Designing a minibinder for the ATP synthase epsilon chain

The starting design is a 68-residue minibinder that lays two helices across the strands and adjoining loops of its target, the ATP synthase epsilon chain from Clostridia.

Target: MAKPFQLEILTPERSFYRGECISVIVPVSDGMLGIMANHTPMTAAITDGEVVFTLPDGSKIPCAVTQGMIDVSAARVRVLCDSALHPDEINAEAERKQAEAAALKLREKLGHRDYVLSKLTFAKATNHLRVKQHNS

Starting design: NDEPDPNDTEEERKRKRRRRLYKKIQALLALIKRVIAKLGGTALGRRMTRKIRRQILDYLDQIVALMD

Predicted complex (target, then binder):
Amino acid sequence: MAKPFQLEILTPERSFYRGECISVIVPVSDGMLGIMANHTPMTAAITDGEVVFTLPDGSKIPCAVTQGMIDVSAARVRVLCDSALHPDEINAEAERKQAEAAALKLREKLGHRDYVLSKLTFAKATNHLRVKQHNS
Amino acid sequence: NDEPDPNDTEEERKRKRRRRLYKKIQALLALIKRVIAKLGGTALGRRMTRKIRRQILDYLDQIVALMD
Repeated sequence: MAKPFQLEILTPERSFYRGECISVIVPVSDGMLGIMANHTPMTAAITDGEVVFTLPDGSKIPCAVTQGMIDVSAARVRVLCDSALHPDEINAEAERKQAEAAALKLREKLGHRDYVLSKLTFAKATNHLRVKQHNS
Repeated sequence: NDEPDPNDTEEERKRKRRRRLYKKIQALLALIKRVIAKLGGTALGRRMTRKIRRQILDYLDQIVALMD
């Protein structure tokens, strides 16, 4: 029987989740990091990818995230990212159009700001598509 | 614009407050990401000094307070 712990998944826009879970897996630079109850305290960077957490009833909840951080403490685990979306919140057609538009802009000669924005848009859209496809 | 206006409706006041909070939270998250980037992007906390972790956690605590 897995011991539950408190998990918060936060973005500047909203709290994606606050409650108990028995495990959470987050994307990091060298793969995936799994956290269960009583994990030693740590703080780490989260890369773009998929977070999956498991509820006390055994349900697995996927979430597409952008870069951020995870903090593991005795009291709780906190994930903070720029965005967090459930696959049901992802519109694949809209994401494909965003990725295509960003890709076209990147073929142009852009200033630094426009280049950075177009790259970020492309990366975010393609991450969303991968997570949605993985969970459909 | 986000600035309060005496002529704002209740809905306009709520919208402006939410946007100001969002901008503050985004700025704090940007500071966290900058601190983490100085560490070379390495994910594991065992390379992180107690002082740097405390700085990151202070920003995180501020974000949580603003969201509550």

In binder helix 1, Y22, I25, Q26 and L29 gather around target P12, and K33 pairs with target D82. Helix 2 covers target L10, M69 and L80, while its R53, D61 and D68 form salt bridges with target D71, R78 and R18, respectively.

All structures and outcomes here are computed, not measured. Each mutant is built on the working design, the best so far, and compared with it. Changes carry forward only where stated, and residues belong to the binder unless marked as the target's.

1. Problem: Does a mutant with Q to W at position 26 and I to W at position 63 outperform the working design? Solution: No, it is predicted to underperform. Position 26 leaves target P12 for target Q67 and G68, while W63 reaches target P12. The binder shifts, perhaps to accommodate the two bulky rings.

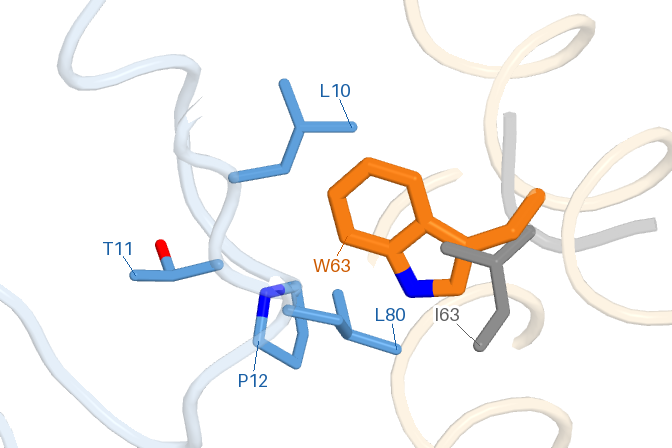
I to W at position 63 (old side chain gray, new orange), with target L10, P12 and L80 in blue. The close-ups each come from a single predicted structure, whose polar contacts are dashed; the text goes by what most predictions agree on, which may be fewer bonds.

2. Problem: Would I to F at position 25 and I to E at position 63 disrupt binding? Solution: Yes, predicted binding is severely disrupted. The isoleucines touched target P12 and L80, respectively, and the mutant cannot be placed reliably. Burying a charge beside leucine may be costly, but neither change is isolated.

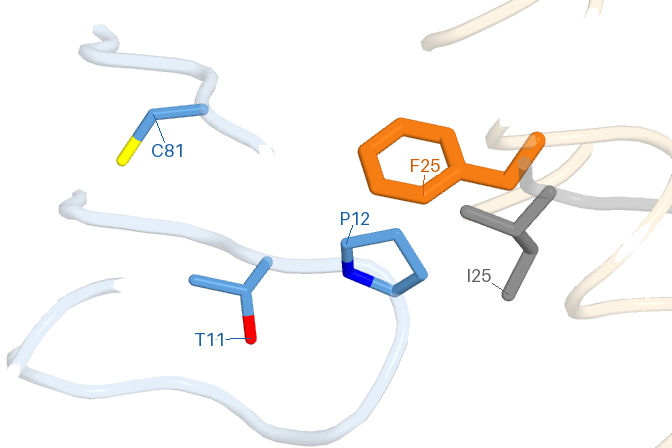
I to F at position 25, with target T11, P12 and C81.

3. Problem: G to N at position 41 and V to W at position 64 would impair recognition. True? Solution: True, modelled recognition is impaired. Loop residue N41 gains a hydrogen bond to target S29, and W64 adds target E8, L10 and L80 to valine's contact with target R78. These gains leave the decline unexplained.

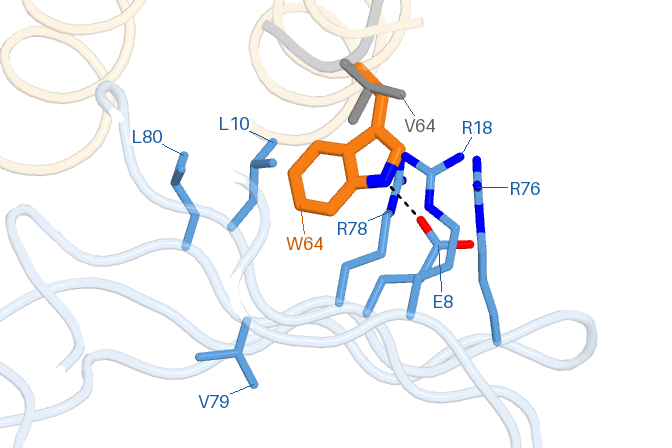
V to W at position 64, with target E8, L10, R78 and L80.

4. Problem: With I to M at position 36 and G to L at position 45, would the complex be more or less stable? Solution: Less stable, by prediction. Position 36 still touches target A45, and L45 newly meets target T43 and A44. Q26 and L29 lose target P12, so the added bulk may unsettle helix 1.

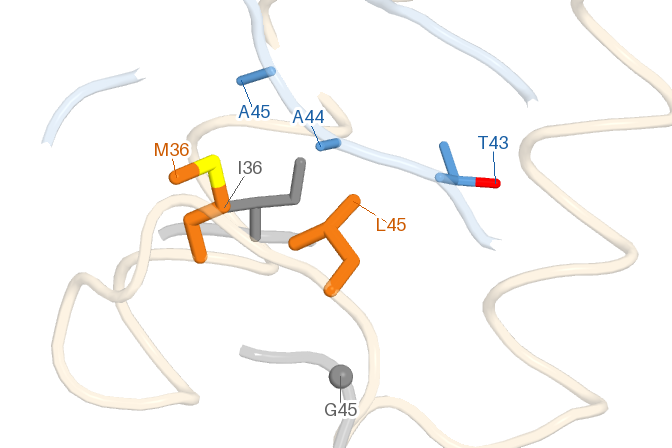
I to M at position 36 and G to L at position 45, with target T43, A44 and A45, the old binder overlaid on the new pose.

5. Problem: How does a mutant with D to E at positions 58 and 61 fare? Solution: It is expected to fare about equally. Position 58 stays off the interface, and E61 keeps the salt bridge to target R78, which apparently accepts either length of acid.

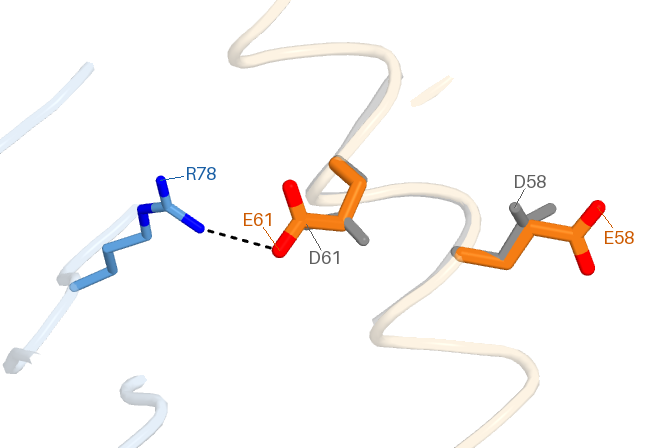
D to E at positions 58 and 61, with target R78.

6. Problem: Is it correct that L to Y at position 57 and L to A at position 60 improve binding? Solution: No, predicted performance is on par. Position 57 moves from target D71 to target R76. The small A60 loses target M69 and only grazes target R78 and L80. The binder shifts, and new contacts around target P12 may compensate.

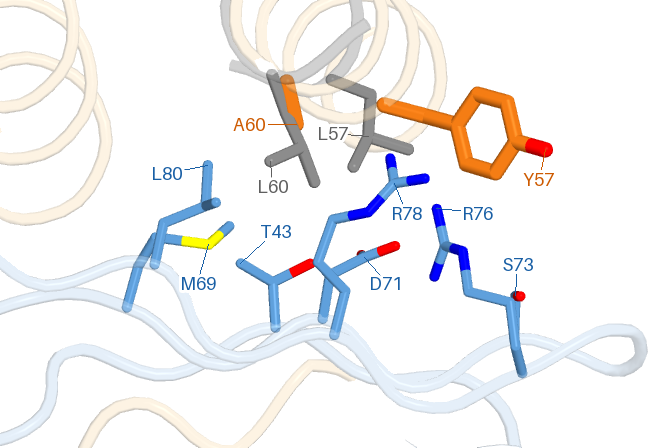
L to Y at position 57 and L to A at position 60, with target M69, D71, R76 and L80.

7. Problem: Would K to L at position 33 and M to I at position 67 disrupt binding? Solution: Yes, modelled binding is disrupted. Uncharged L33 gives up the salt bridge to target D82, and I67 keeps target L10 but loses target R14 and S15. Either loss could be responsible.

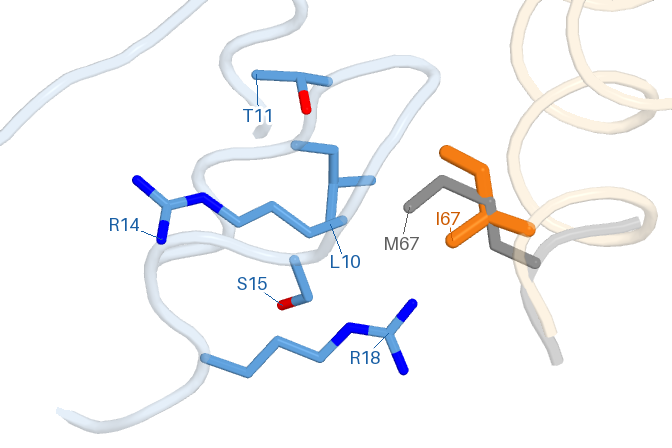
M to I at position 67, with target L10, R14 and S15.

8. Problem: L to Y at position 39 and A to G at position 43 would impair recognition. True? Solution: Not true; predicted recognition improves, and this becomes the working design. Position 39 has no steady contact before or after, and position 43 goes from brushing target T43, A44 and A45 to brushing target S29 and D30. Such faint contacts do not explain the gain.

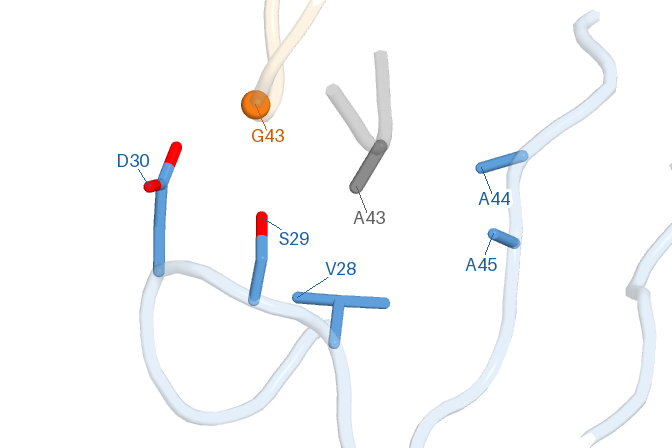
A to G at position 43, with target S29, D30, A44 and A45.

9. Problem: With Y to F at position 22 and M to L at position 67, would the complex be more or less stable? Solution: About equally stable, as computed. F22 still rests against target P12 and E13, suggesting the hydroxyl is dispensable here. L67 retains target L10 but loses target R14 and S15.

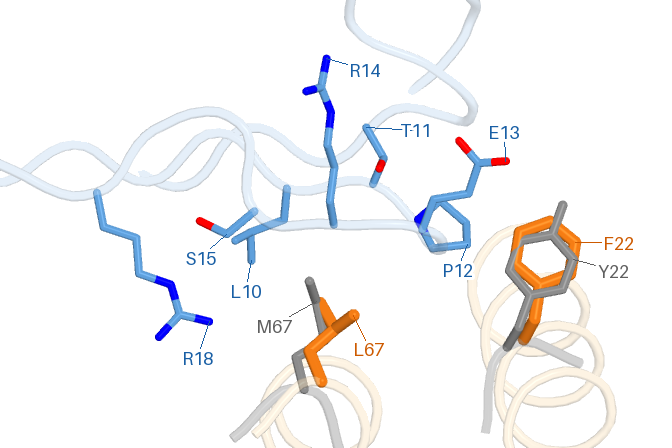
Y to F at position 22 and M to L at position 67, with target L10, P12 and E13.

10. Problem: How does a mutant with L to F at position 57 and D to T at position 68 fare? Solution: About equally, by prediction. F57 stays against target D71, while T68 drops the terminal salt bridge to target R18. The binder shifts and pairs R15 with target E13, possibly offsetting the loss.

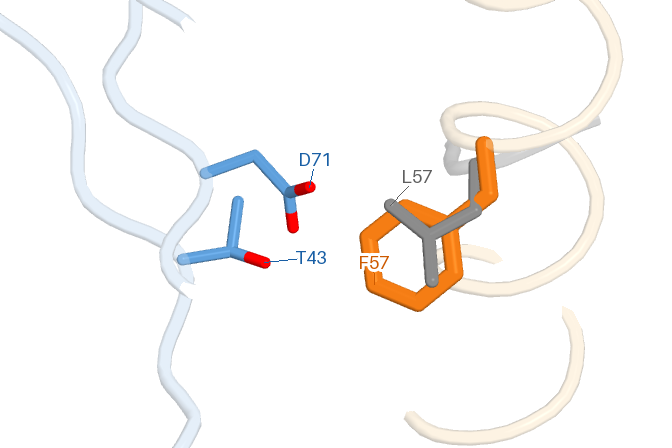
L to F at position 57, with target T43 and D71.

11. Problem: Does a mutant with K to V at position 33 and M to V at position 67 outperform the working design? Solution: No, it is predicted to underperform. The short V67 loses target L10, and V33 cannot pair with target D82. Both mutants lacking K33 decline, hinting that its charge matters in this pose, though both also alter position 67.

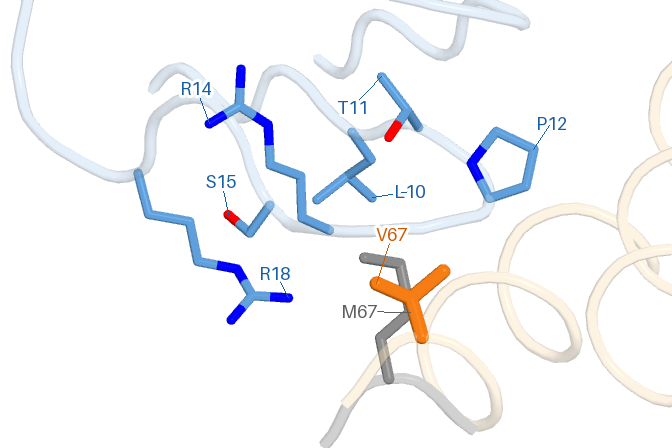
M to V at position 67, with target L10, R14 and S15.

12. Problem: Would I to R at position 32 and M to L at position 67 disrupt binding? Solution: No, predicted binding is enhanced, and both changes enter the working design. Position 32 trades packing against target M69 for a hydrogen bond to the backbone of target T43. L67 keeps target L10 and R14. The binder resettles, with R15 pairing with target E13 and R18 bonding to the backbone of target P12. Since L67 brought no gain in mutant 9, R32 may drive this, but it is never tested alone.

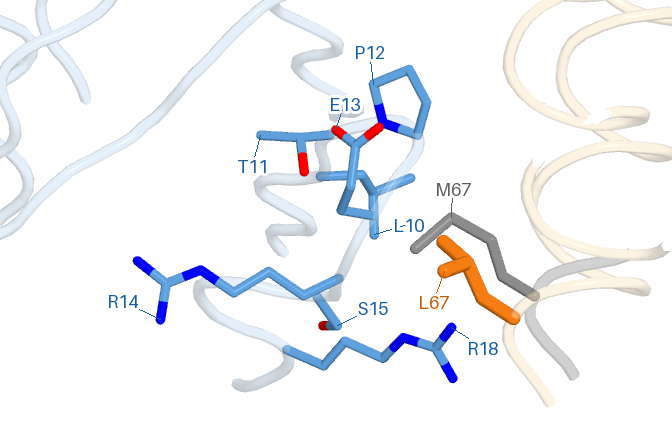
M to L at position 67, with target L10, R14 and S15.

13. Problem: R to P at position 15 and R to H at position 19 would impair recognition. True? Solution: True, modelled recognition is impaired. P15 loses target E13, and H19 hydrogen-bonds to it where arginine formed salt bridges with target E13 and D82. Lost charge is a likely cause, and proline may also distort helix 1.

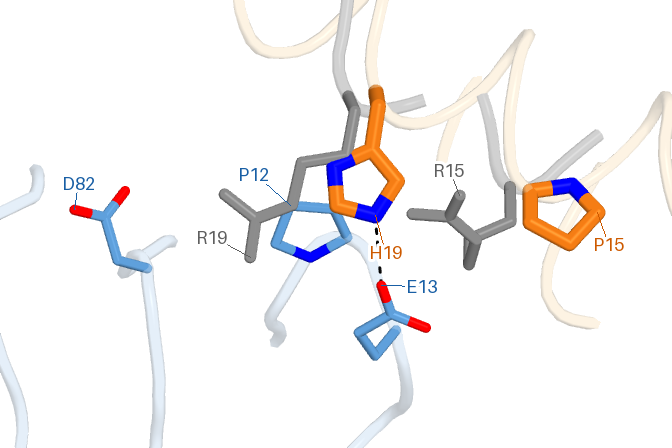
R to P at position 15 and R to H at position 19, with target P12, E13 and D82.

14. Problem: With Y to L at position 22 and L to Y at position 67, would the complex be more or less stable? Solution: Predicted stability is about equal. L22 keeps most of tyrosine's packing but loses hydrogen bonds to the backbone of target Q67 and D82. Y67 adds bonds to the backbone of target T11, P12 and R14, perhaps an even trade.

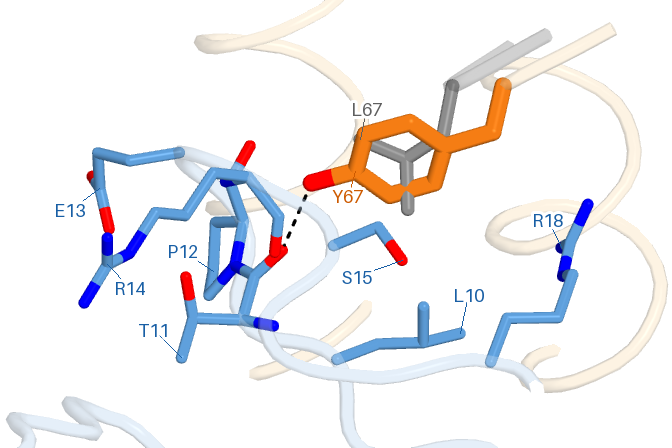
L to Y at position 67, with target L10, T11, P12 and R14.

15. Problem: How does a mutant with R to K at position 53 and L to F at position 67 fare? Solution: It is expected to fare about equally. K53 still touches target T43 but loses arginine's polar links to target T43, D71 and V72, suggesting these are not essential. F67 adds target E13 to leucine's contacts.

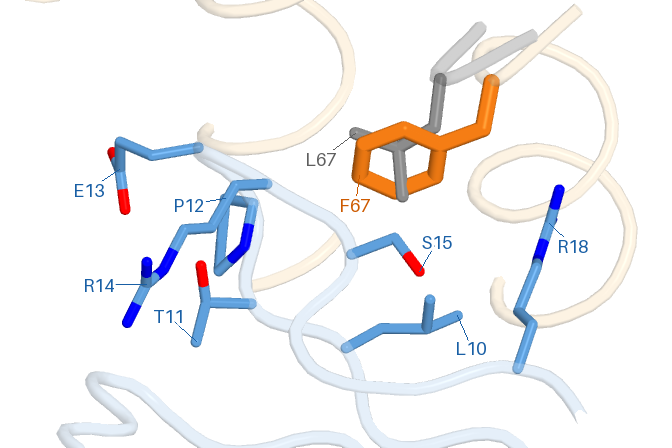
L to F at position 67, with target L10, E13 and R14.

16. Problem: Is it correct that R to Q at position 53 and I to W at position 56 improve binding? Solution: No, predicted binding is far worse. Q53 loses the same links as K53, W56 touches target T43 as well as target M69, and R15 parts from target E13. Since lysine was tolerated, the missing positive charge or tryptophan's bulk may be to blame.

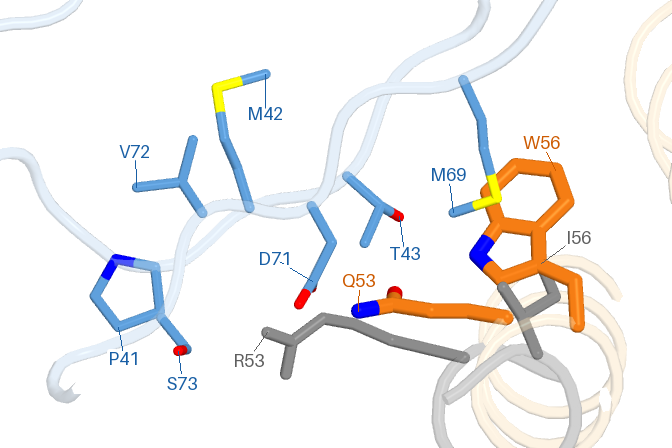
R to Q at position 53 and I to W at position 56, with target T43, M69 and D71.

17. Problem: Would L to K at position 57 and L to T at position 67 disrupt binding? Solution: No, modelled binding looks undisturbed. K57 remains against target D71, while T67 gives up target L10 and R14 and just skims target S15. New contacts from R53, L60 and V64 may compensate.

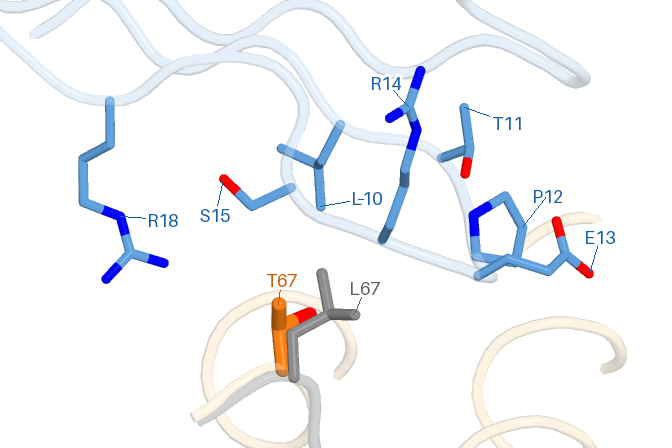
L to T at position 67, with target L10, R14 and S15.

18. Problem: R to L at position 18 and R to K at position 19 would impair recognition. True? Solution: True, predicted recognition is greatly impaired. L18 touches target P12 but loses the bond to its backbone. K19, though still positive, loses target P12, E13 and D82, suggesting that arginine's reach and multiple hydrogen-bond donors matter.

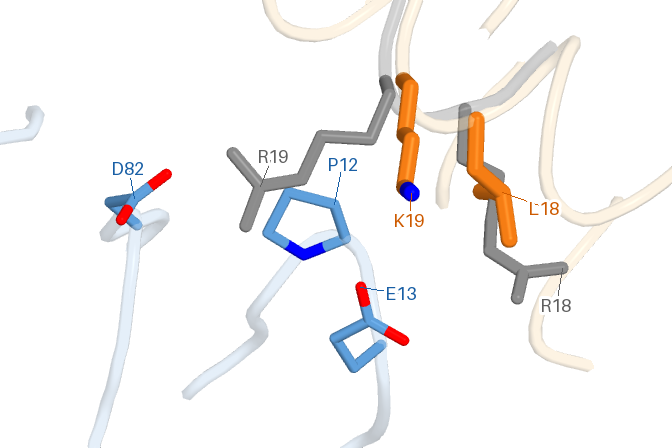
R to L at position 18 and R to K at position 19, with target P12, E13 and D82.

The best design overall is mutant 12, carrying R32, Y39, G43 and L67. It is predicted to be far better than the start, with a confidently modelled interface.

Final design: NDEPDPNDTEEERKRKRRRRLYKKIQALLALRKRVIAKYGGTGLGRRMTRKIRRQILDYLDQIVALLD

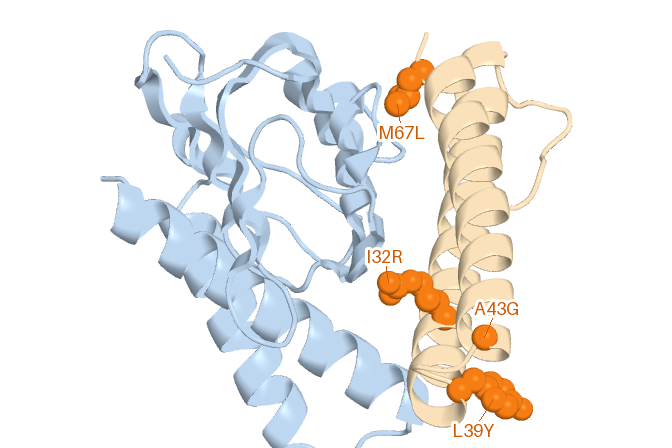
The final complex, target pale blue and binder pale orange, with side chains that differ from the start as orange spheres.

Against this target, the predictions favor arginines at binder positions 15, 18 and 19, engaging the backbone of target P12 and the acidic target residues E13 and D82. They also favor a large hydrophobic residue at 22 against target P12 and L80, R32 together with L67, and Y39 together with G43. Along helix 2, they favor a positive residue at 53, isoleucine at 56 against target M69, and an acid at 61 facing target R78. Positions 57 and 67 tolerate variety.

What to avoid is inferred from paired changes: replacing the helix 1 arginines, removing K33 in the starting pose, putting an acid at 63, or introducing tryptophan at 26, 56, 63 or 64.